Scientist: The target is a Roadblock/LAMTOR2 domain-containing protein from Agaricomycetes: MLMLSTLHTLLSQVLSSPNLHTAVLLTPSGELVSSASEPARPKDEVRIIVGLCGEVWQETREQGCGMVDSELGRIIVLPVDEFEDGPEQVFSEEHQPLMLLALNATDAVEWDELQSKGKALATHLAKPLSKFRELMTVPKPSPSTTAATSPAPPRP

The starting nanobody is: EVQLVESGGGLVQPGRSLTLSCAASGFTVSEYGMGWYRQAPGKQRELVAAILFGMTSYIDSVRGRFTISRDNAKNSIYLQMNSLRPEDTALYYCARIDFDDETDELYVYWGQGTQVTVSS

Computed backbone of the complex, before any changes:
Amino acid sequence: MLMLSTLHTLLSQVLSSPNLHTAVLLTPSGELVSSASEPARPKDEVRIIVGLCGEVWQETREQGCGMVDSELGRIIVLPVDEFEDGPEQVFSEEHQPLMLLALNATDAVEWDELQSKGKALATHLAKPLSKFRELMTVPKPSPSTTAATSPAPPRP
Amino acid sequence: EVQLVESGGGLVQPGRSLTLSCAASGFTVSEYGMGWYRQAPGKQRELVAAILFGMTSYIDSVRGRFTISRDNAKNSIYLQMNSLRPEDTALYYCARIDFDDETDELYVYWGQGTQVTVSS
């Protein structure tokens, strides 16, 4: 079941104290959806990372990944979207991913580890969010989705 | 228990506005995908607007005229319908949209619906 508390839990599970210490999920326009960080991390630093990630994505979306070595440490920005076979999807102002995932870590975390953990989490999130995309895109009226049936009625 | 109770439907003239409300109980609306579906007589129920984690979406026929919103303090969602047309006539359902990541299936819980009739 996809809930906001589930997103927070998944973001928290990617963390590896003390070095991989912040994970953030954003809309493509840079609005914060969910975050997880070590308890001691100042909220102002999380807000700075949110703003930076939006700008990093704007500059790197055609490459499909952003990597920044900053005063706040290493930051990777990854698209959360359904992945096709072959070359990475090309993103643009007119073709944005479902969401953005960012990880912030110290220099002790290798870039390959950040990328591996980030892609694994992004892939896990992409399935439920891609079903939301089906609801949100301009449809041809789909004669069926495999899942659009009423569940058992809620208990009164 | 999970309940969705729609209200605010009625008979209105074309070009007028109407606000539908959905009071939810048994769960927190901000934790889930929420939406408005409609069903005209003889037609399939269709999604018209959805909200998930602050993102909103609309089908083309209502974009720019309808606005979905959420009031977390009242645990409610709303549909502001402007510039109503006769083709908007339908039974409107509030829905909670669940994704089960173990089965990769989408489940929808509906309310009872509220009738909107747009007619001269």

All structures and binding changes here are computed predictions, not lab measurements.

Is S57A+R96Y an improvement over the starting design?

Colleague: No, it's predicted to be on par. In CDR2, alanine still touches target M136 but loses serine's hydrogen bond to its backbone. CDR3 position 96 makes no lasting contact either way. The pose shifts, and binder E31 loses hydrogen bonds to target L4 and S5 at no apparent cost. The starting design remains the current lead.

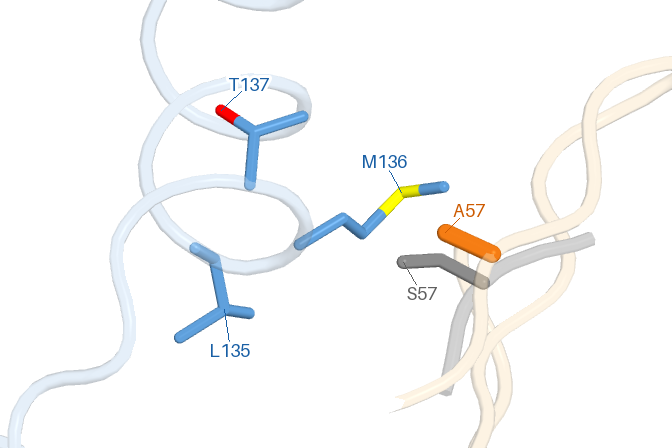
S57A beside target L135, M136 and T137, with the old side chain gray, the new one orange and target residues blue. Here and below, any dashes link polar atoms that lie close in one sampled model; only those that persist from model to model count as bonds in the text.

Scientist: Would the nanobody bind better or worse after F99I+D101F?

Colleague: Better, by prediction, so both carry forward. In CDR3, I99 keeps a backbone hydrogen bond with target L2 but loses the one with M1. Binder D101 only grazes target M1, whereas F101 lies against M1, L2 and the helical residues T6, L10, L125 and P128. This largely nonpolar patch plausibly suits a ring better than a charge, though neither mutation is tested alone.

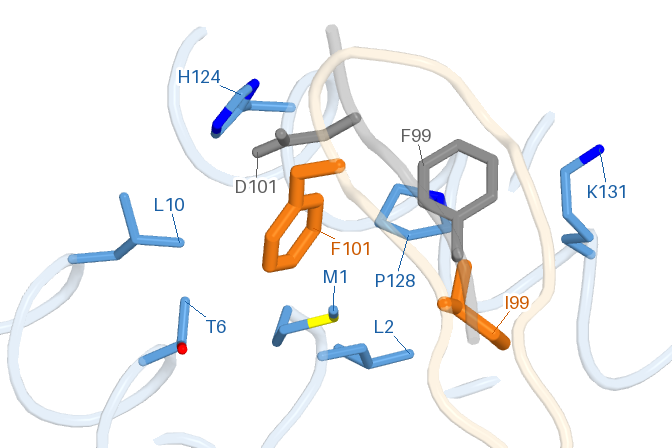
F99I+D101F among target M1, L2, T6, L10, H124, P128 and K131.

Scientist: Does I59Y impair binding?

Colleague: No, predicted binding is left intact. This CDR2 isoleucine only brushes target M136. Tyrosine also reaches target V138 and P139, but just as lightly, so it probably buries little extra surface. I59 stays.

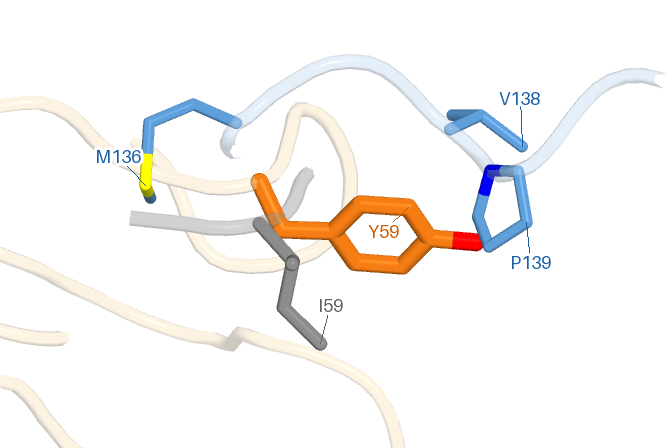
I59Y near target M136, V138 and P139.

Scientist: Is S57N likely to strengthen binding?

Colleague: No, it's expected to be neutral. Serine rests against target F132 and M136, asparagine against M136 alone. Binder E31 gains a hydrogen bond to target S5, but the new amide finds no such partner. S57 stays.

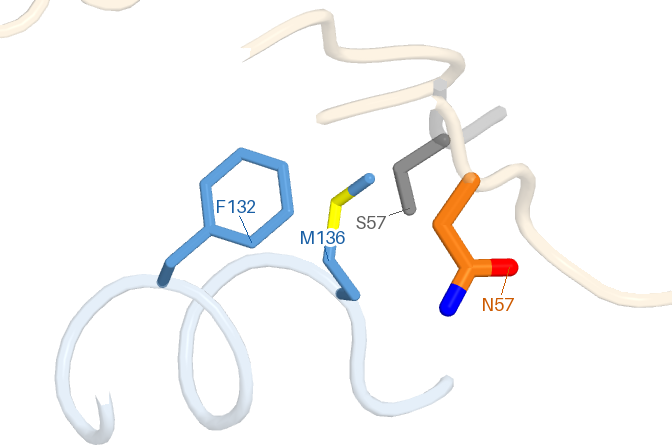
S57N beside target F132 and M136.

Scientist: Does L52I+I59E improve on the current lead?

Colleague: No, they're modelled as about equal, and neither mutation is kept. In CDR2, I52 preserves leucine's nonpolar contact with target F132, while E59, like isoleucine, hardly reaches target M136. The pose shifts, trading contacts around the target's N-terminus.

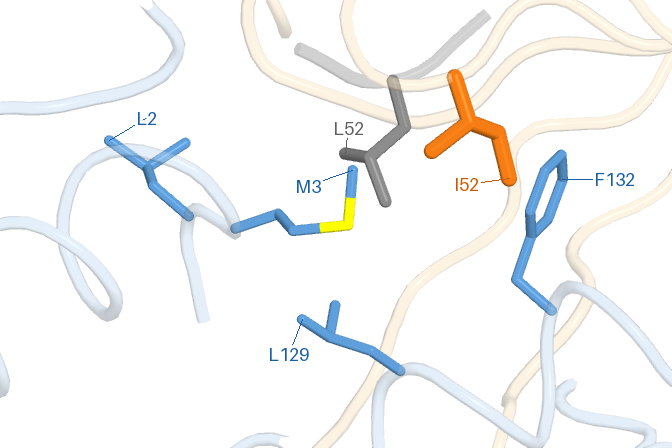
L52I near target L2, M3, L129 and F132.

Scientist: Would binding be better or worse after S57W+I99R?

Colleague: Far worse, the prediction says, so both are dropped. Binder S57 sits against target F132 and M136, and binder I99 against target L2, P128 and K131. The variant can't be placed reliably. Tryptophan may be too bulky, or arginine may be unwelcome beside a lysine and nonpolar side chains.

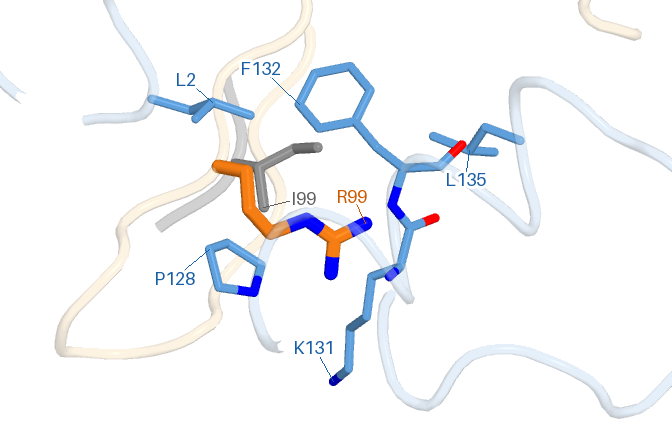
I99R with target L2, P128, K131, F132 and L135.

Scientist: Does F53I impair binding?

Colleague: Yes, predicted binding is impaired. In CDR2, F53 nestles among target L2, M3, L4, L7, V33 and M99, where the N-terminal segment meets the strands. Isoleucine yields no dependable pose. It is hydrophobic too, so the ring's size and flat shape probably matter. F53 stays.

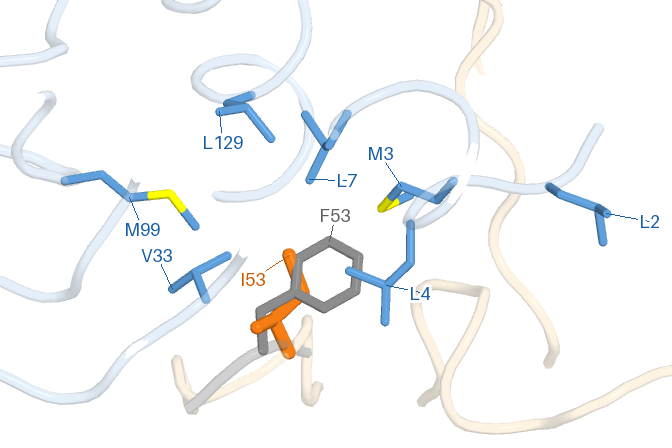
F53I with target L2, M3, L4, L7, V33, M99 and L129.

Scientist: Is L52D+L106R likely to strengthen binding?

Colleague: No, it's predicted to weaken it greatly, and both leucines stay. Binder L52 covers target F132, while L106 in CDR3 meets target L135 and A148. The variant's placement is uncertain. Putting charges against nonpolar surfaces is probably costly, but either mutation could be responsible.

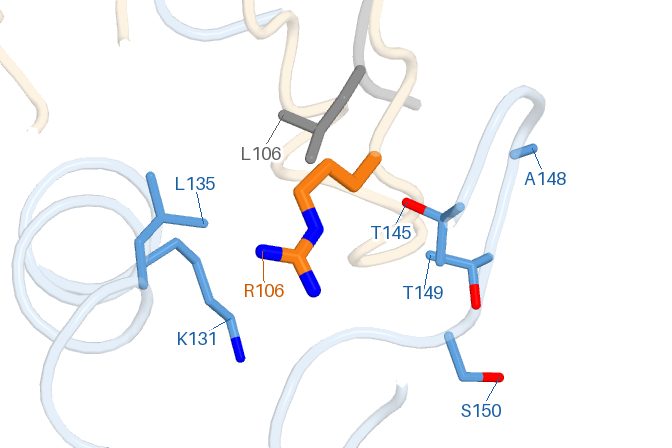
L106R with target K131, L135, T145 and A148.

Scientist: Is I51L an improvement over the current lead?

Colleague: No, it's a predicted step backward, so I51 stays. This CDR2 residue only skims target F132, and leucine makes no stable contact. The pose shifts: despite some new contacts, binder F53 loses target L2 and binder D98 loses target M1. Isoleucine may help indirectly, by supporting the loop's shape.

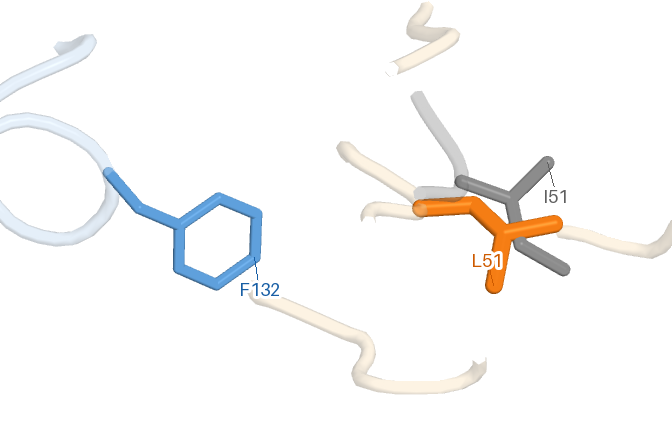
I51L near target F132.

Scientist: Would the nanobody bind better or worse with S30E?

Colleague: Better, as modelled, and E30 joins the current lead. In CDR1, serine scarcely reaches target L4, while the longer glutamate rests against it, presumably through its methylene groups. Neighbouring binder E31 also regains its hydrogen bond to target S5.

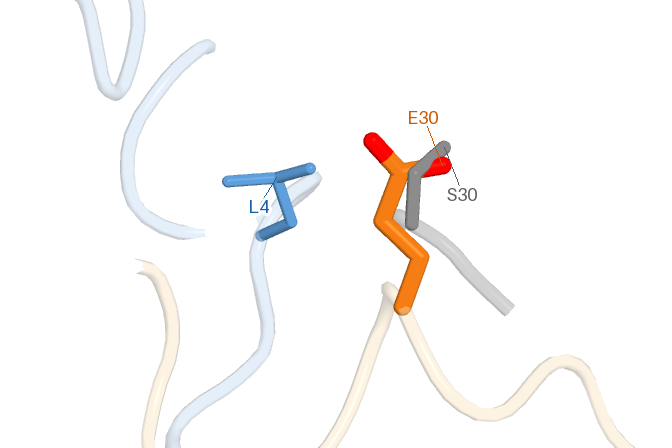
S30E beside target L4.

Scientist: Does L106P impair binding?

Colleague: No, it improves predicted binding and is kept. Both residues touch target L135, but the pose shifts. Binder D100 and T103 gain backbone hydrogen bonds to target K131, while binder D104 loses its salt bridge with target K127. Proline's restricted backbone may hold CDR3 in a shape that suits target K131.

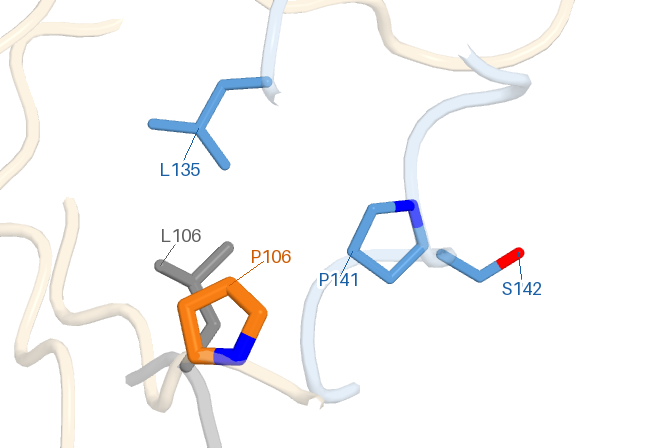
L106P near target L135, P141 and S142.

Scientist: Is L52V+F53L likely to strengthen binding?

Colleague: No, much weaker binding is predicted, and neither is kept. No trustworthy pose emerges. Both side chains shrink, which could loosen binder position 52 from target F132 and leave a gap in the hydrophobic cluster around binder position 53. That fits F53I, although valine's share is unknown.

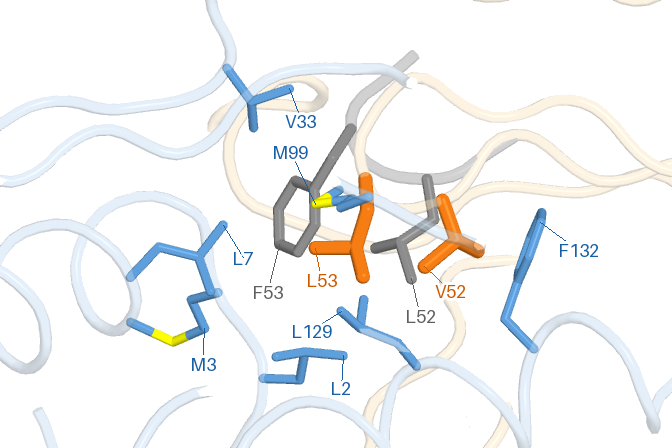
L52V+F53L laid onto the earlier design's pose, with target L2, M3, L7, V33, M99, L129 and F132.

Scientist: Does G54L+T103E improve on the current lead?

Colleague: Yes, it's a predicted improvement, and both carry forward. Glycine in CDR2 has no persistent contact, whereas L54 reaches the target's T27, E31 and V33. Binder E103 keeps threonine's backbone hydrogen bond to target K131. The added packing is a plausible explanation, but the mutations aren't tested separately.

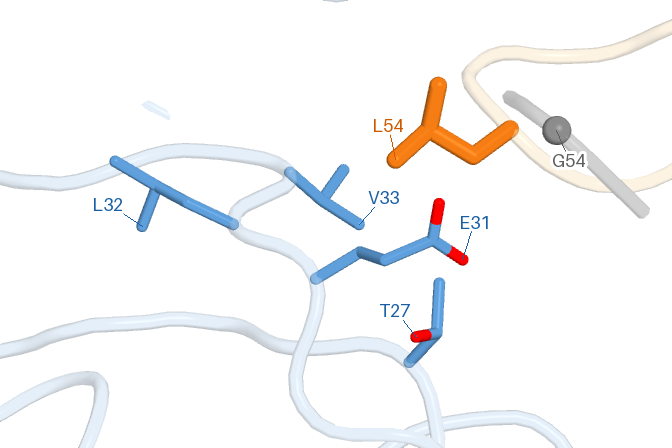
G54L beside target T27, E31, L32 and V33.

Scientist: In this background, would binding be better or worse after S57N?

Colleague: Neither, it's expected to be similar. Serine and asparagine both lie against target F132 and M136, suggesting again that this position accepts various small side chains. S57 stays.

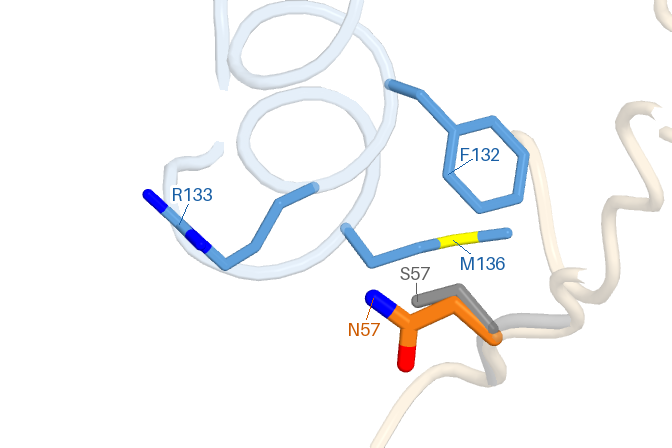
S57N near target F132, R133 and M136.

Scientist: Does F101D+P106L impair binding?

Colleague: Yes, computed binding suffers, so neither reversion is kept. Binder D101 hydrogen-bonds to target M1's backbone and still touches P128, but gives up the ring's packing on target L2, T6, L10, H124 and L125. Binder L106 contacts target K131 and L135 more closely than proline does. As the pose shifts, target K131 trades a hydrogen bond with binder E103 for a salt bridge with binder D104. Losing the ring probably hurts, but the L106P trial suggests that losing proline could too.

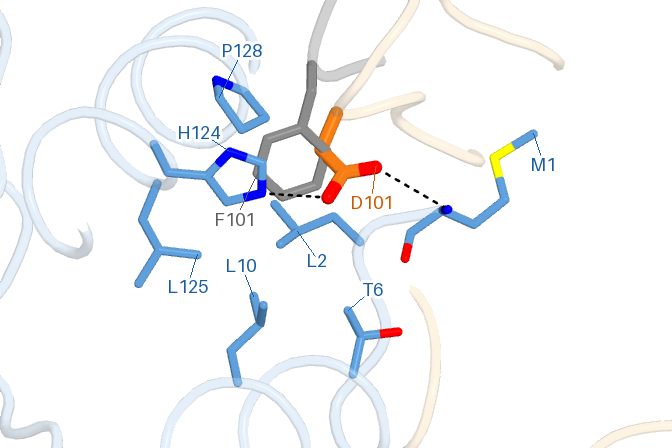
F101D among target M1, L2, T6, L10, H124, L125 and P128.

Scientist: Is Y32E+L54N likely to strengthen binding?

Colleague: No, it's predicted to weaken it, and both are dropped. In CDR1, E32 keeps tyrosine's contact with target M3, loses M1 and forms a salt bridge with R155. Binder N54 keeps target V33 and hydrogen-bonds to the backbone of target L32, but loses target T27 and E31. The new polar bonds may not repay the lost packing and the cost of shedding water.

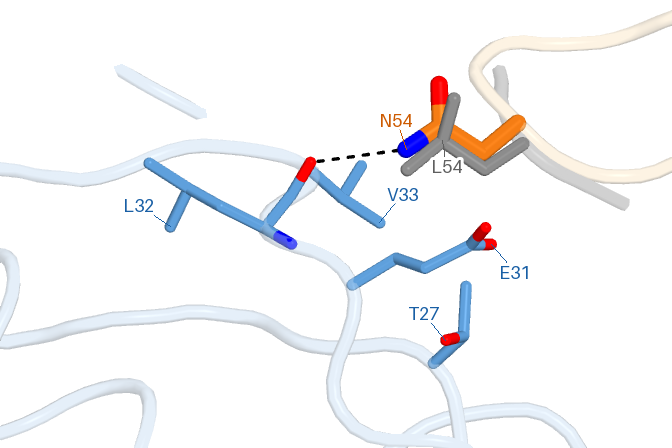
L54N beside target T27, E31, L32 and V33.

Scientist: Which design comes out best overall?

Colleague: The one carrying S30E+G54L+F99I+D101F+T103E+L106P. It is predicted to bind far better than the start, with a confidently modelled interface.

Its sequence is: EVQLVESGGGLVQPGRSLTLSCAASGFTVEEYGMGWYRQAPGKQRELVAAILFLMTSYIDSVRGRFTISRDNAKNSIYLQMNSLRPEDTALYYCARIDIDFEEDEPYVYWGQGTQVTVSS

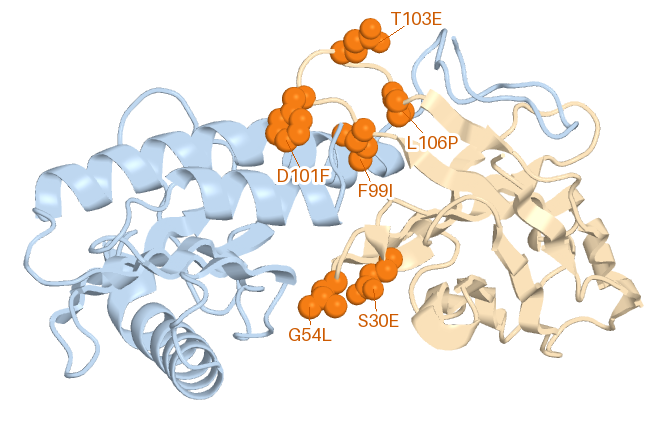
The final complex, with the target pale blue, the binder pale orange and side chains that differ from the start as orange spheres.

Scientist: What does this target want from a binder?

Colleague: The predictions favor hydrophobic coverage of its N-terminal segment, the nearby strands and the helical face bearing P128, F132 and L135. On the binder, that means aromatic rings at 53 and 101, aliphatic side chains at 52 and 99, and probably leucine at 54 and tyrosine at 32, though several of these preferences rest on paired mutations.

They also favor binder E30 against target L4, backbone pairing of binder E31 and I99 with target L4 and L2, and proline at binder position 106, with the CDR3 backbone engaging target K131. Binder position 59 tolerates varied side chains, and 57 small ones, without gain.

They argue against shrinking binder F53, disturbing I51, or trading nonpolar packing for charged or polar groups, even where a new hydrogen bond or salt bridge can form.